Minibinder variants against a Marinospirillum GNAT acetyltransferase

The target is an acetyltransferase (GNAT) domain-containing protein from Marinospirillum.

Target sequence: MPVQIVEVNLQALEEHPDWRADLEKIYSEAESLRRSFEDQALEAPEFVEAVLEDQDSWFAGALFNDHLIGAVLVTQSQDSWYLRHLCVREVTRRRGVGSRLMALVASSARAKGLDVWVPGKQLTLADQMLVRRLGYTHHPETGDFLLESA

Starting binder: DERAIYFGAKTIEVFFDDGVSYRFPARAVRTPNALAAAIPDPRHRAALARLFAEQAGKSIFAAAGDDDDYENESFADFLR

The two are predicted to dock like this:
């Protein structure tokens, strides 16, 4: 079952307007994650719109059968990408979509010579153990994980 | 709340608030269950079990992906 990665910004939504609804559905299923990582409870449409209005942010989307079934927020700052708010549709969870999406995003960043950070605030112990197995280096003072481009 | 877990290149270190710490080869404790099983003191295992219970259902990767699928395919691809 091949899953493709796509970059979802405002330009992509002009060509694929259905993807906005897909993102809103994905993030409507992640209310507990939004509450855990943000002080204010944004509804999914407001969260999606806020990301798309930020010129340094976009979604990396997992595309399957012309629909997005998962996404992660990518923010570029200087020579780094920051990955937050990974979420996969509940009906497709536990099929490796999230891990595949993370691996493909990191591969894309490496091709561009960019470091990748995963902030540790949003990670459980299981997440931290997985991120370490992905090759990220733990930064103990912040709790964040870094994958260097070189 | 008073535990610290540090992830080295080849090790995982767990510090408990009573001053006891453990260091494991990372390849030997690849999951939370494996980590708990490696801790000999029942009190420390109970503290880890409490942490796991607090985090139940909050894992991004467990909710979004499967560790088994990742180990078999994308981990090797990711590191290349």
């Amino acid at each position: 079952m091949p899953v493709q990665i796509v970059e979802v910004n405002l330009q992509a939504l002009e060509e694929h307007p259905d993807w906005r609804a897909d993102l809103e559905k994905i993030y409507s299923e992640a209310e507990s994650l939004r509450r855990s990582f943000e002080d204010q409870a944004l509804e999914a449409p407001e969260f999606v719109e806020a990301v798309l209005e930020d010129q340094d942010s976009w979604f990396a989307g997992a595309l399957f059968n012309d629909h997005l079934i998962g996404a992660v927020l990518v923010t570029q700052s200087q020579d780094s990408w920051y990955l937050r708010h990974l979420c996969v549709r509940e009906v497709t969870r536990r099929r490796g979509v999230g891990s595949r999406l993370m691996a493909l995003v990191a591969s894309s960043a490496r091709a561009k010579g960019l470091d990748v950070w995963v902030p540790g605030k949003q990670l459980t112990l299981a997440d931290q153990m997985l991120v370490r197995r992905l090759g990220y280096t733990h930064h103990p003072e912040t709790g964040d994980f870094l994958l260097e481009s070189a | 709340d008073e535990r610290a877990i540090y992830f080295g290149a080849k090790t995982i270190e767990v510090f408990f608030d009573d001053g006891v710490s453990y260091r494991f080869p990372a390849r030997a404790v690849r999951t939370p269950n494996a980590l708990a099983a490696a801790i000999p003191d029942p009190r420390h295992r109970a503290a880890l079990a409490r942490l796991f219970a607090e985090q139940a259902g909050k894992s991004i990767f467990a909710a979004a992906g499967d560790d088994d699928d990742y180990e078999n395919e994308s981990f090797a691809d990711f590191l290349r």

All structures and binding effects described here are predicted by computation, and none has been measured.

1. F7→T. In the starting binder, the first parent, F7 sits on strand 1 against target Q128, M129, R132, H138 and F145, with a backbone hydrogen bond to H138. The swap is predicted to weaken binding and is dropped. The variant has no reliable pose, probably because threonine is too small and polar to replace the ring.

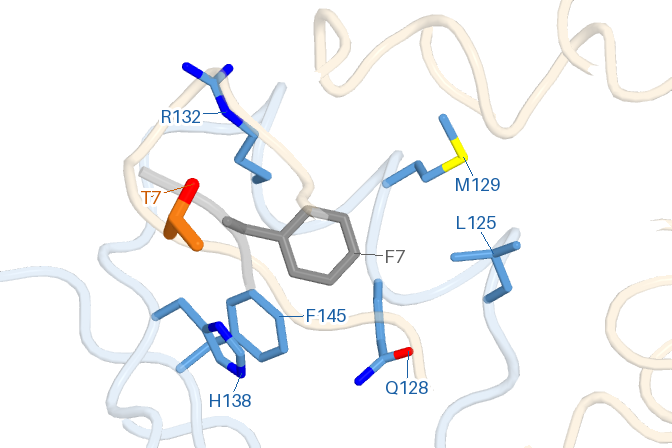
F7→T near target M129, R132, H138 and F145, with the old side chain gray, the new one orange and target residues blue. Throughout, dashed lines are the polar contacts of just the one model drawn; the text counts only contacts that most of the models share.

2. V29→I + G65→N. Both are loop residues: V29 grazes target M129, and G65 grazes R94 and G96. The pair is predicted to be neutral, so the parent stays. I29 remains marginal and N65 has no steady partner. The pose shifts, and contacts gained elsewhere may offset those lost.

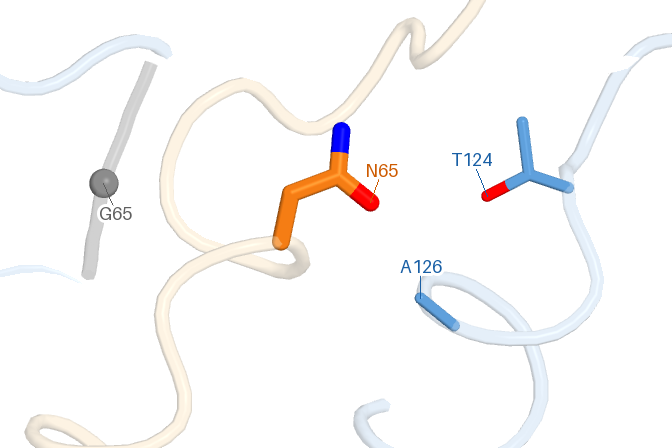
G65→N, shown with target T124 and A126.

3. I60→D. Loop residue I60 rests on target L86, and its backbone hydrogen-bonds to D127. Predicted affinity rises, and this variant becomes the parent. In a shifted pose, D60 hydrogen-bonds to the side chain and backbone of target H85, pairs backbones with L86, contacts Q122 and keeps the D127 bond. The likely advantage is that a carboxylate accepts hydrogen bonds, which isoleucine's side chain cannot.

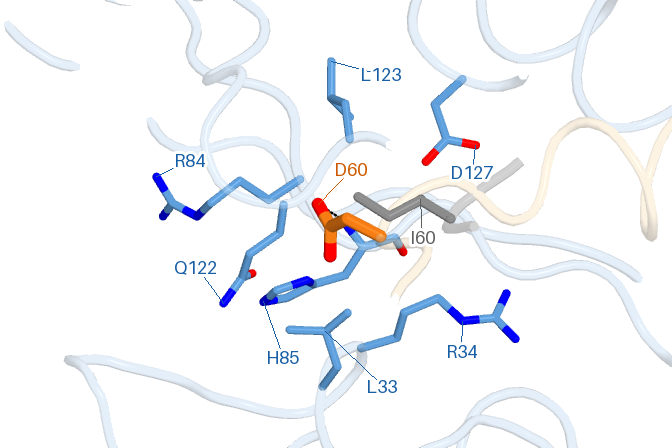
I60→D among target R84, H85, Q122 and D127.

4. D69→N + F78→Q. In the new parent, loop residue D69 only brushes target R94 and G96, and F78 on helix 3 has no lasting contact. The pair is predicted to be beneficial and is carried forward. Neither new residue holds the target steadily, and binder F61 loses target V131 as the pose moves. The contacts do not explain the gain.

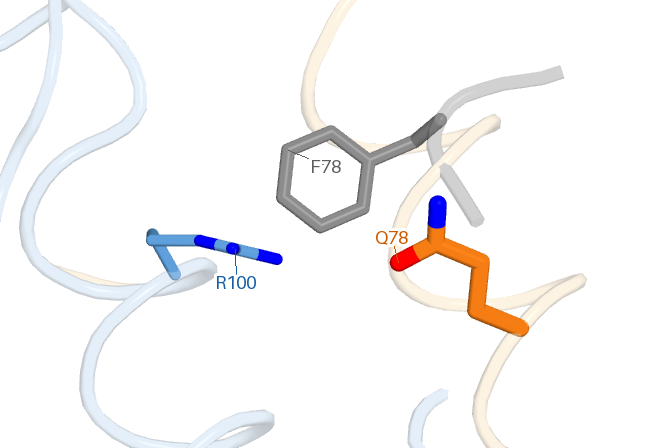
F78→Q, shown with target R100.

5. K58→E + L79→M. Loop residue K58 lightly touches target Q122, T124 and D127, while L79 on helix 3 grazes A106. Predicted affinity falls sharply, and both swaps are discarded. E58 skims target E31, R35 and T124, and M79 settles on F64 and T92. The shifted pose breaks binder D60's hydrogen bonds to target H85, which probably outweighs the new packing.

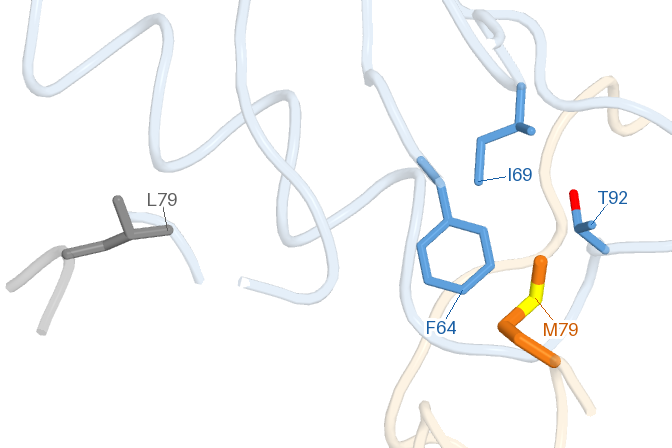
L79→M near target F64, I69 and T92.

6. Q78→F. This returns phenylalanine to helix 3, where Q78 has no steady partner. The swap is predicted to be deleterious, so Q78 stays. F78 lies against target T92 and R95, but the binder moves and its F61 leaves target L83 and R84. The ring may favor a pose that suits the loop around F61 less well.

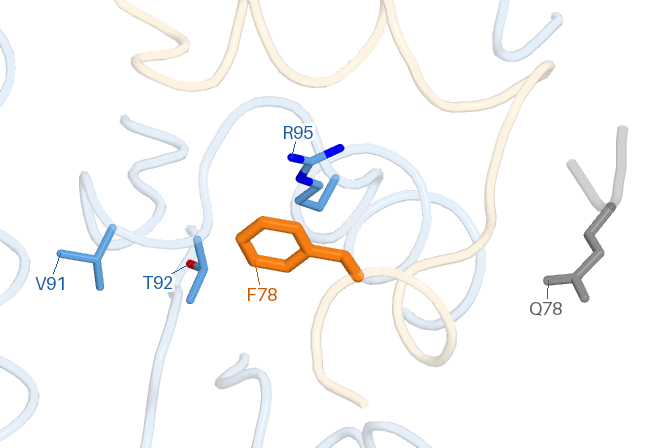
Q78→F beside target V91, T92 and R95.

7. T31→I + Q55→F. Loop residue T31 brushes target M129, while Q55 on helix 2 contacts T124 and hydrogen-bonds to the L125 backbone. The pair is predicted to weaken binding greatly and is not kept. No dependable pose emerges. Phenylalanine cannot make glutamine's side-chain hydrogen bond, a plausible cause, although neither swap is tested alone.

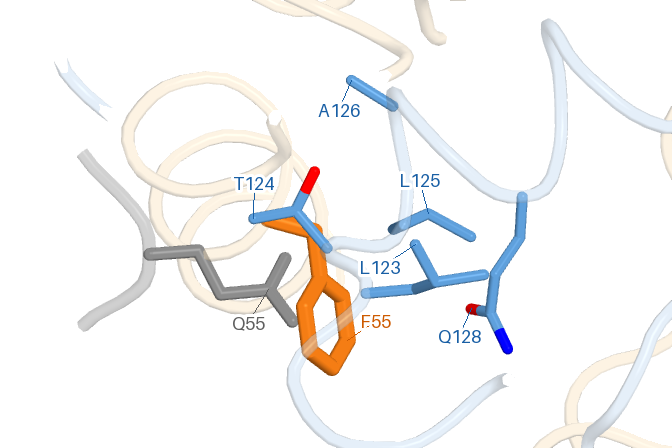
Q55→F near target T124, L125 and A126.

8. F75→Y. On helix 3, F75 leans on target S99 and R100. Predicted affinity falls, leaving the parent unchanged. Y75 contacts and hydrogen-bonds to target R100 but no longer rests on S99, and binder A63 loses target L86. In this pose the added bond apparently does not repay the lost packing.

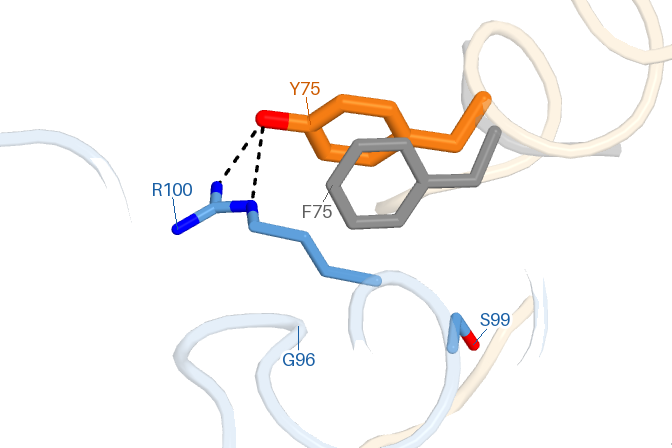
F75→Y beside target G96, S99 and R100.

9. A62→Q + F75→Y. Loop residue A62 just reaches target D127, and F75 lies on S99 and R100. The pair is predicted to strengthen binding and gives the new parent. The pose shifts, and Q62 hydrogen-bonds to the backbones of target E29 and E31, contacts A30, C87 and R93, and pairs backbones with L86 and V88. Y75 moves onto target F64 and I69. Since F75→Y alone is unfavorable in variant 8, the gain probably depends on glutamine's long polar side chain, though Y75 may help in its new location.

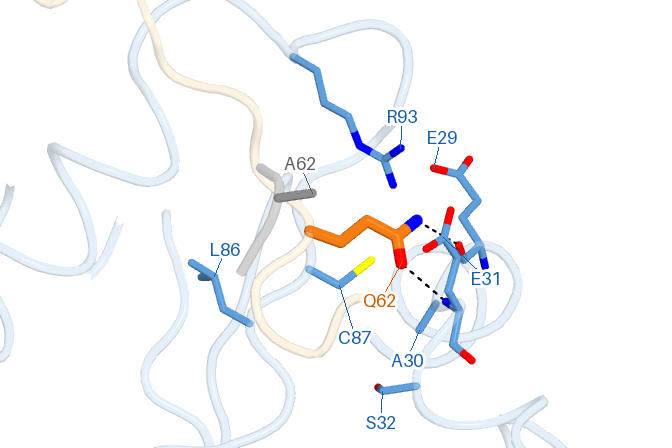
A62→Q among target E29, E31, L86, C87 and R93.

10. F61→D + Y70→F. Loop residue F61 nests among target L83, L86, M102, V118, L123, D127 and V131. Further along, Y70 contacts target R94 and R95 and hydrogen-bonds to the R94 backbone. The pair is predicted to be strongly deleterious and is dropped. The variant cannot be placed with confidence. A charge in a largely hydrophobic pocket is the likely problem, but losing the tyrosine hydroxyl may also matter.

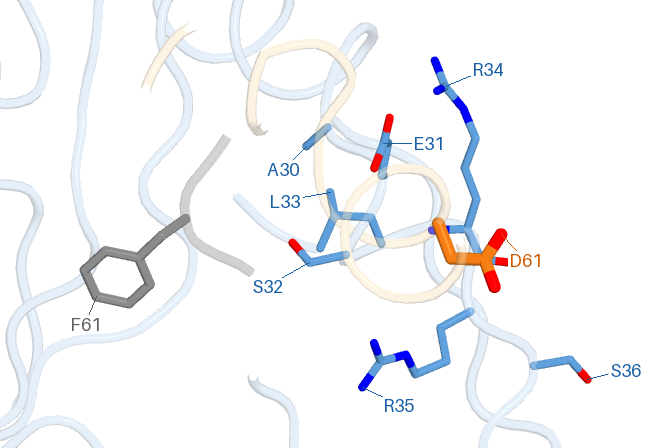
F61→D, shown with target A30 through S36.

11. R30→K + D67→P. Both lie in loops. R30 makes a backbone hydrogen bond with target R133 despite their like charges, and D67 has no stable contact. Predicted affinity falls steeply, so the parent stands. K30 keeps the bond and P67 stays unengaged, but the pose changes and binder K58, S59 and Q62 lose hydrogen bonds to target E31. Proline may distort the loop carrying them, though its effect is not isolated.

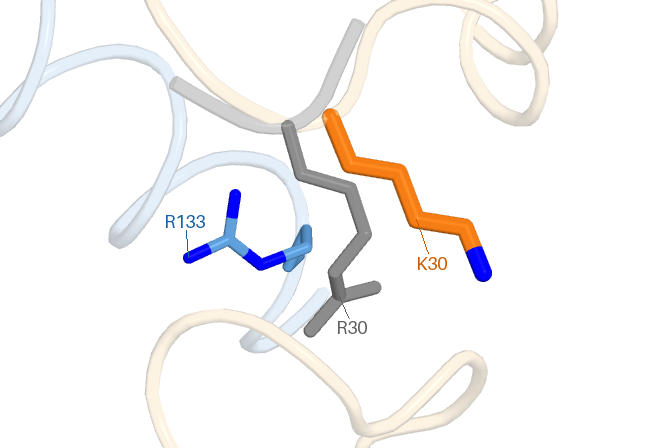
R30→K next to target R133.

12. P32→Y + S59→E. P32 on helix 1 sits against target L125, A126 and M129. Loop residue S59 hydrogen-bonds to target D127 and, through its backbone, to E31 and S32. The swaps are predicted to weaken binding severely and are set aside. No reliable pose is found. Glutamate may be repelled by target D127 and E31, and tyrosine may be too large for proline's place.

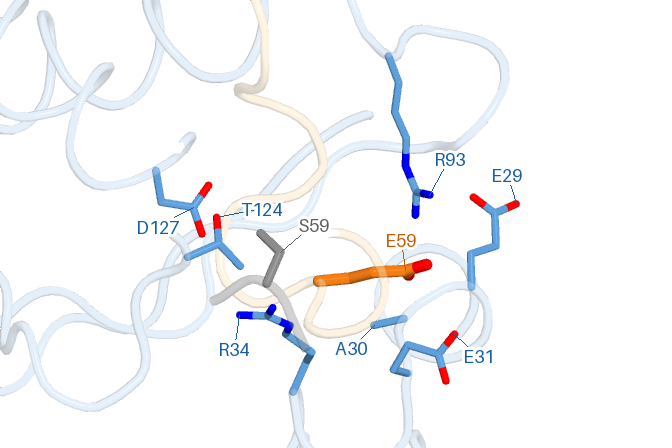
S59→E near target E31, R34, T124 and D127.

13. L35→Y + S59→L. L35 on helix 1 touches target M129, and S59 bonds to E31, S32 and D127. Predicted affinity falls a long way, and neither swap is kept. The pose is again uncertain. Like glutamate, leucine is larger than serine and lacks its hydroxyl, which suggests that position 59 needs a small donor. Both variants also add a tyrosine to helix 1, however, which could be responsible.

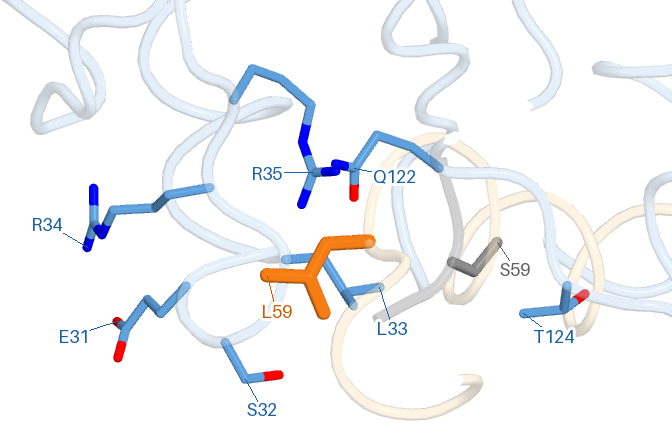
S59→L near target E31, S32, R35 and T124.

14. Y75→L + Q78→W. On helix 3, Y75 covers target F64 and I69, while Q78 skims V91 and R95. This variant is predicted to be highly deleterious and is discarded. It yields no trustworthy pose. Lost aromatic packing at position 75, added bulk at 78 or both could be the cause.

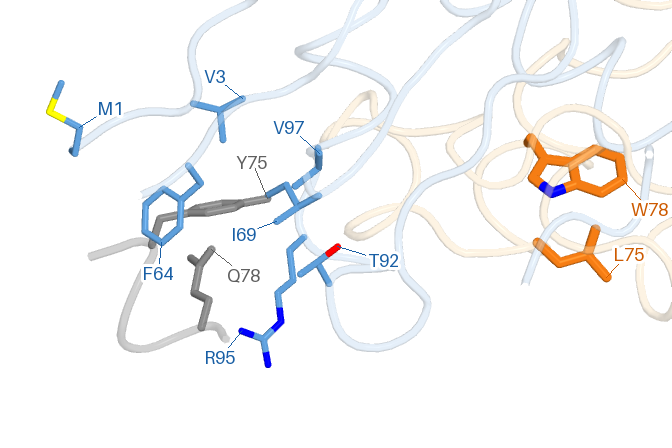
Y75→L + Q78→W near target F64, I69, T92 and R95.

15. F7→L + A63→L. F7 contacts target L125, Q128, M129, R132, H138 and F145, and loop residue A63 lies on L86 and V88. A large fall in predicted affinity leaves the parent in place. L7 keeps the same partners, but L63 relocates to target G98, S99 and L130. Binder K58 and S59 lose their bonds to target E31, and binder D60 its bond to the target H85 backbone. Extra bulk at 63 may displace the loop, although a looser fit at 7 could contribute.

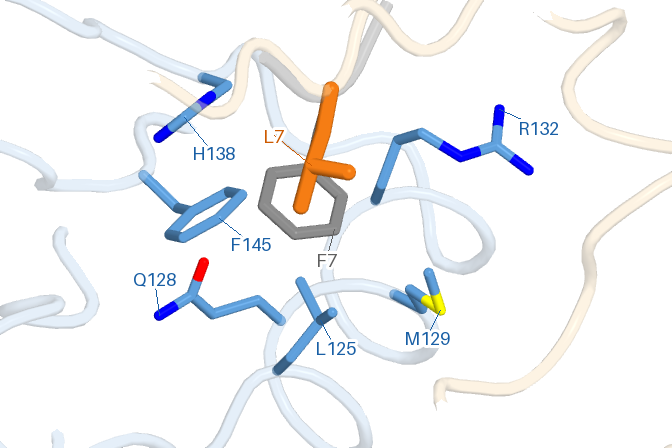
F7→L among target L125, M129, R132, H138 and F145.

16. Q78→F. The parent now carries Q62 and Y75, and its Q78 brushes target V91 and R95. Here the swap is predicted to weaken binding greatly, so Q78 remains. F78 lands on target A103 and L134, and binder K58, S59 and Q62 lose hydrogen bonds to target E31. As in variant 6, the ring seems to find its own contacts at the loop's expense.

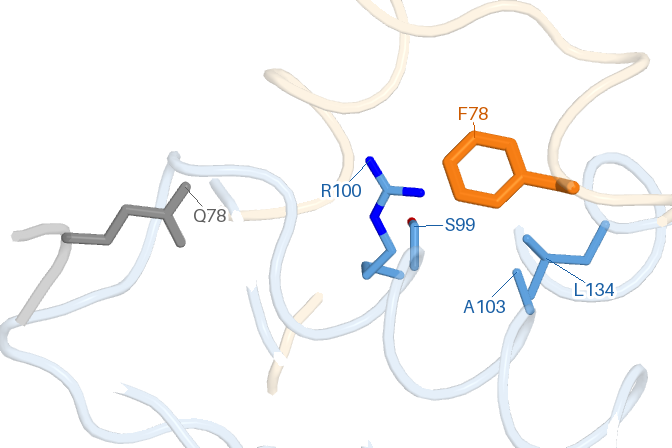
Q78→F beside target S99, R100, A103 and L134.

17. F7→Y. This adds a hydroxyl to the strand 1 ring lying among target M129, R132, H138, F145 and their neighbors. Predicted affinity falls sharply, and F7 is retained. With no confident placement to inspect, one inference is that the site has no room or partner for the hydroxyl.

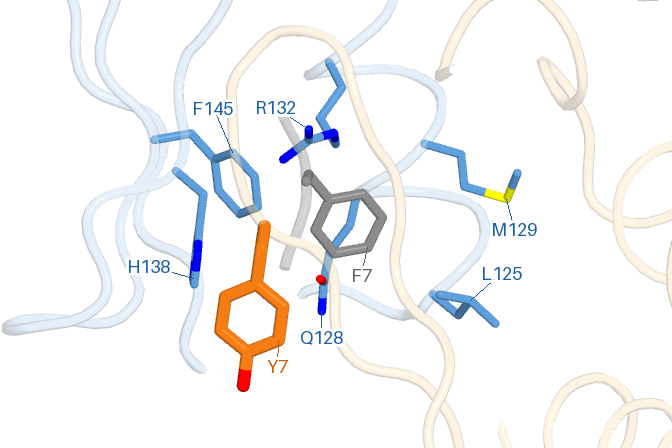
F7→Y among target M129, R132, H138 and F145.

18. E2→V. E2, in the binder's N-terminal loop, has no steady contact with the target. The swap is predicted to be neutral and is not adopted. V2 is equally unengaged, which probably explains the result, although binder Y70 loses its packing against target R94.

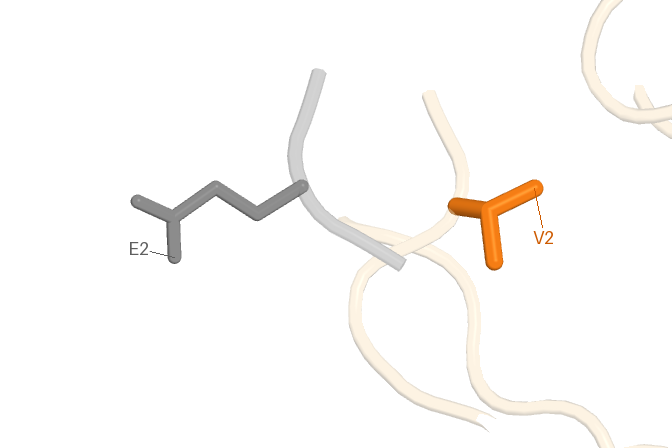
E2→V, with no target residue close enough to be drawn.

19. K58→W. K58 lies against target R35 and makes backbone hydrogen bonds with E31 and R35. The swap is predicted to be strongly deleterious and is dropped. In a shifted pose W58 rests on target Q122 instead, and binder Y70 no longer packs against target R94. The bulky ring probably pulls this end of the loop away from its hydrogen-bond partners.

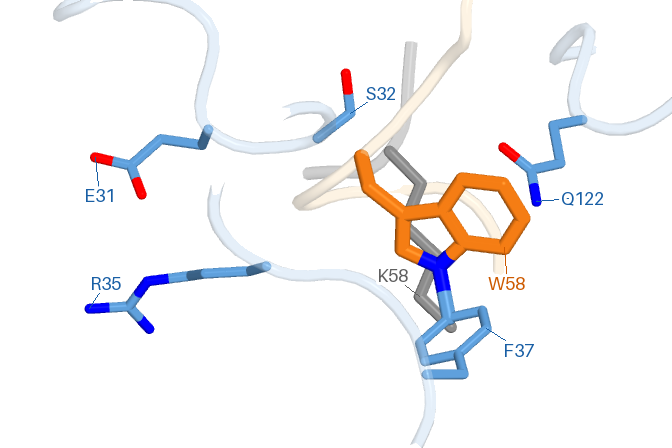
K58→W near target E31, R35, F37 and Q122.

The best design overall is variant 9, which carries I60→D + A62→Q + D69→N + F75→Y + F78→Q and is predicted to bind far more strongly than the start, in a confidently modelled pose.

Final binder: DERAIYFGAKTIEVFFDDGVSYRFPARAVRTPNALAAAIPDPRHRAALARLFAEQAGKSDFQAAGDDDNYENESYADQLR

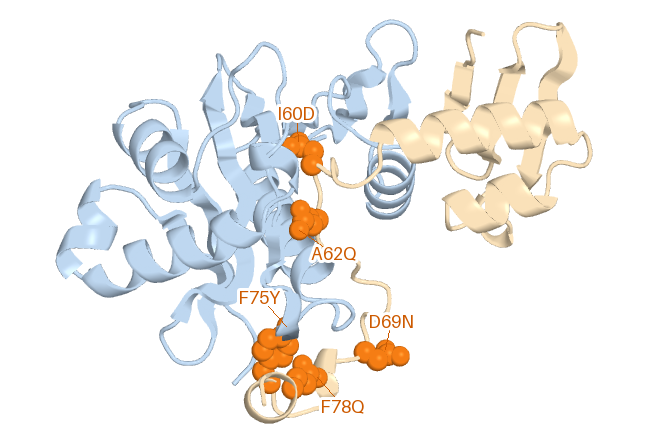
The final complex, with the target pale blue, the binder pale orange and side chains that differ from the start as orange spheres.

The predictions favor a binder whose loop at 58–63 surrounds a hydrophobic anchor with hydrogen bonds. F61 fills the pocket around target L86, M102 and V118. D60 bonds to target H85 and forms a salt bridge with R84, while Q62 reaches the backbones of target E29 and E31. Lysine is preferred to tryptophan at 58, and paired swaps tentatively support a small hydroxyl side chain at 59 and a small residue at 63.

A second anchor, binder F7, lies between target M129, R132, H138 and F145, where the predictions prefer phenylalanine to threonine or tyrosine. Binder P32, L35 and Q55 add contacts along target 124–129, binder Y70 meets target R94 and R95, and binder Y75 covers target F64 and I69 when Q62 is present. Position 78 does better with polar glutamine than with phenylalanine. The changes to avoid appear to be polar groups on either anchor and bulky side chains that gain local packing while shifting the 58–63 loop off its partners.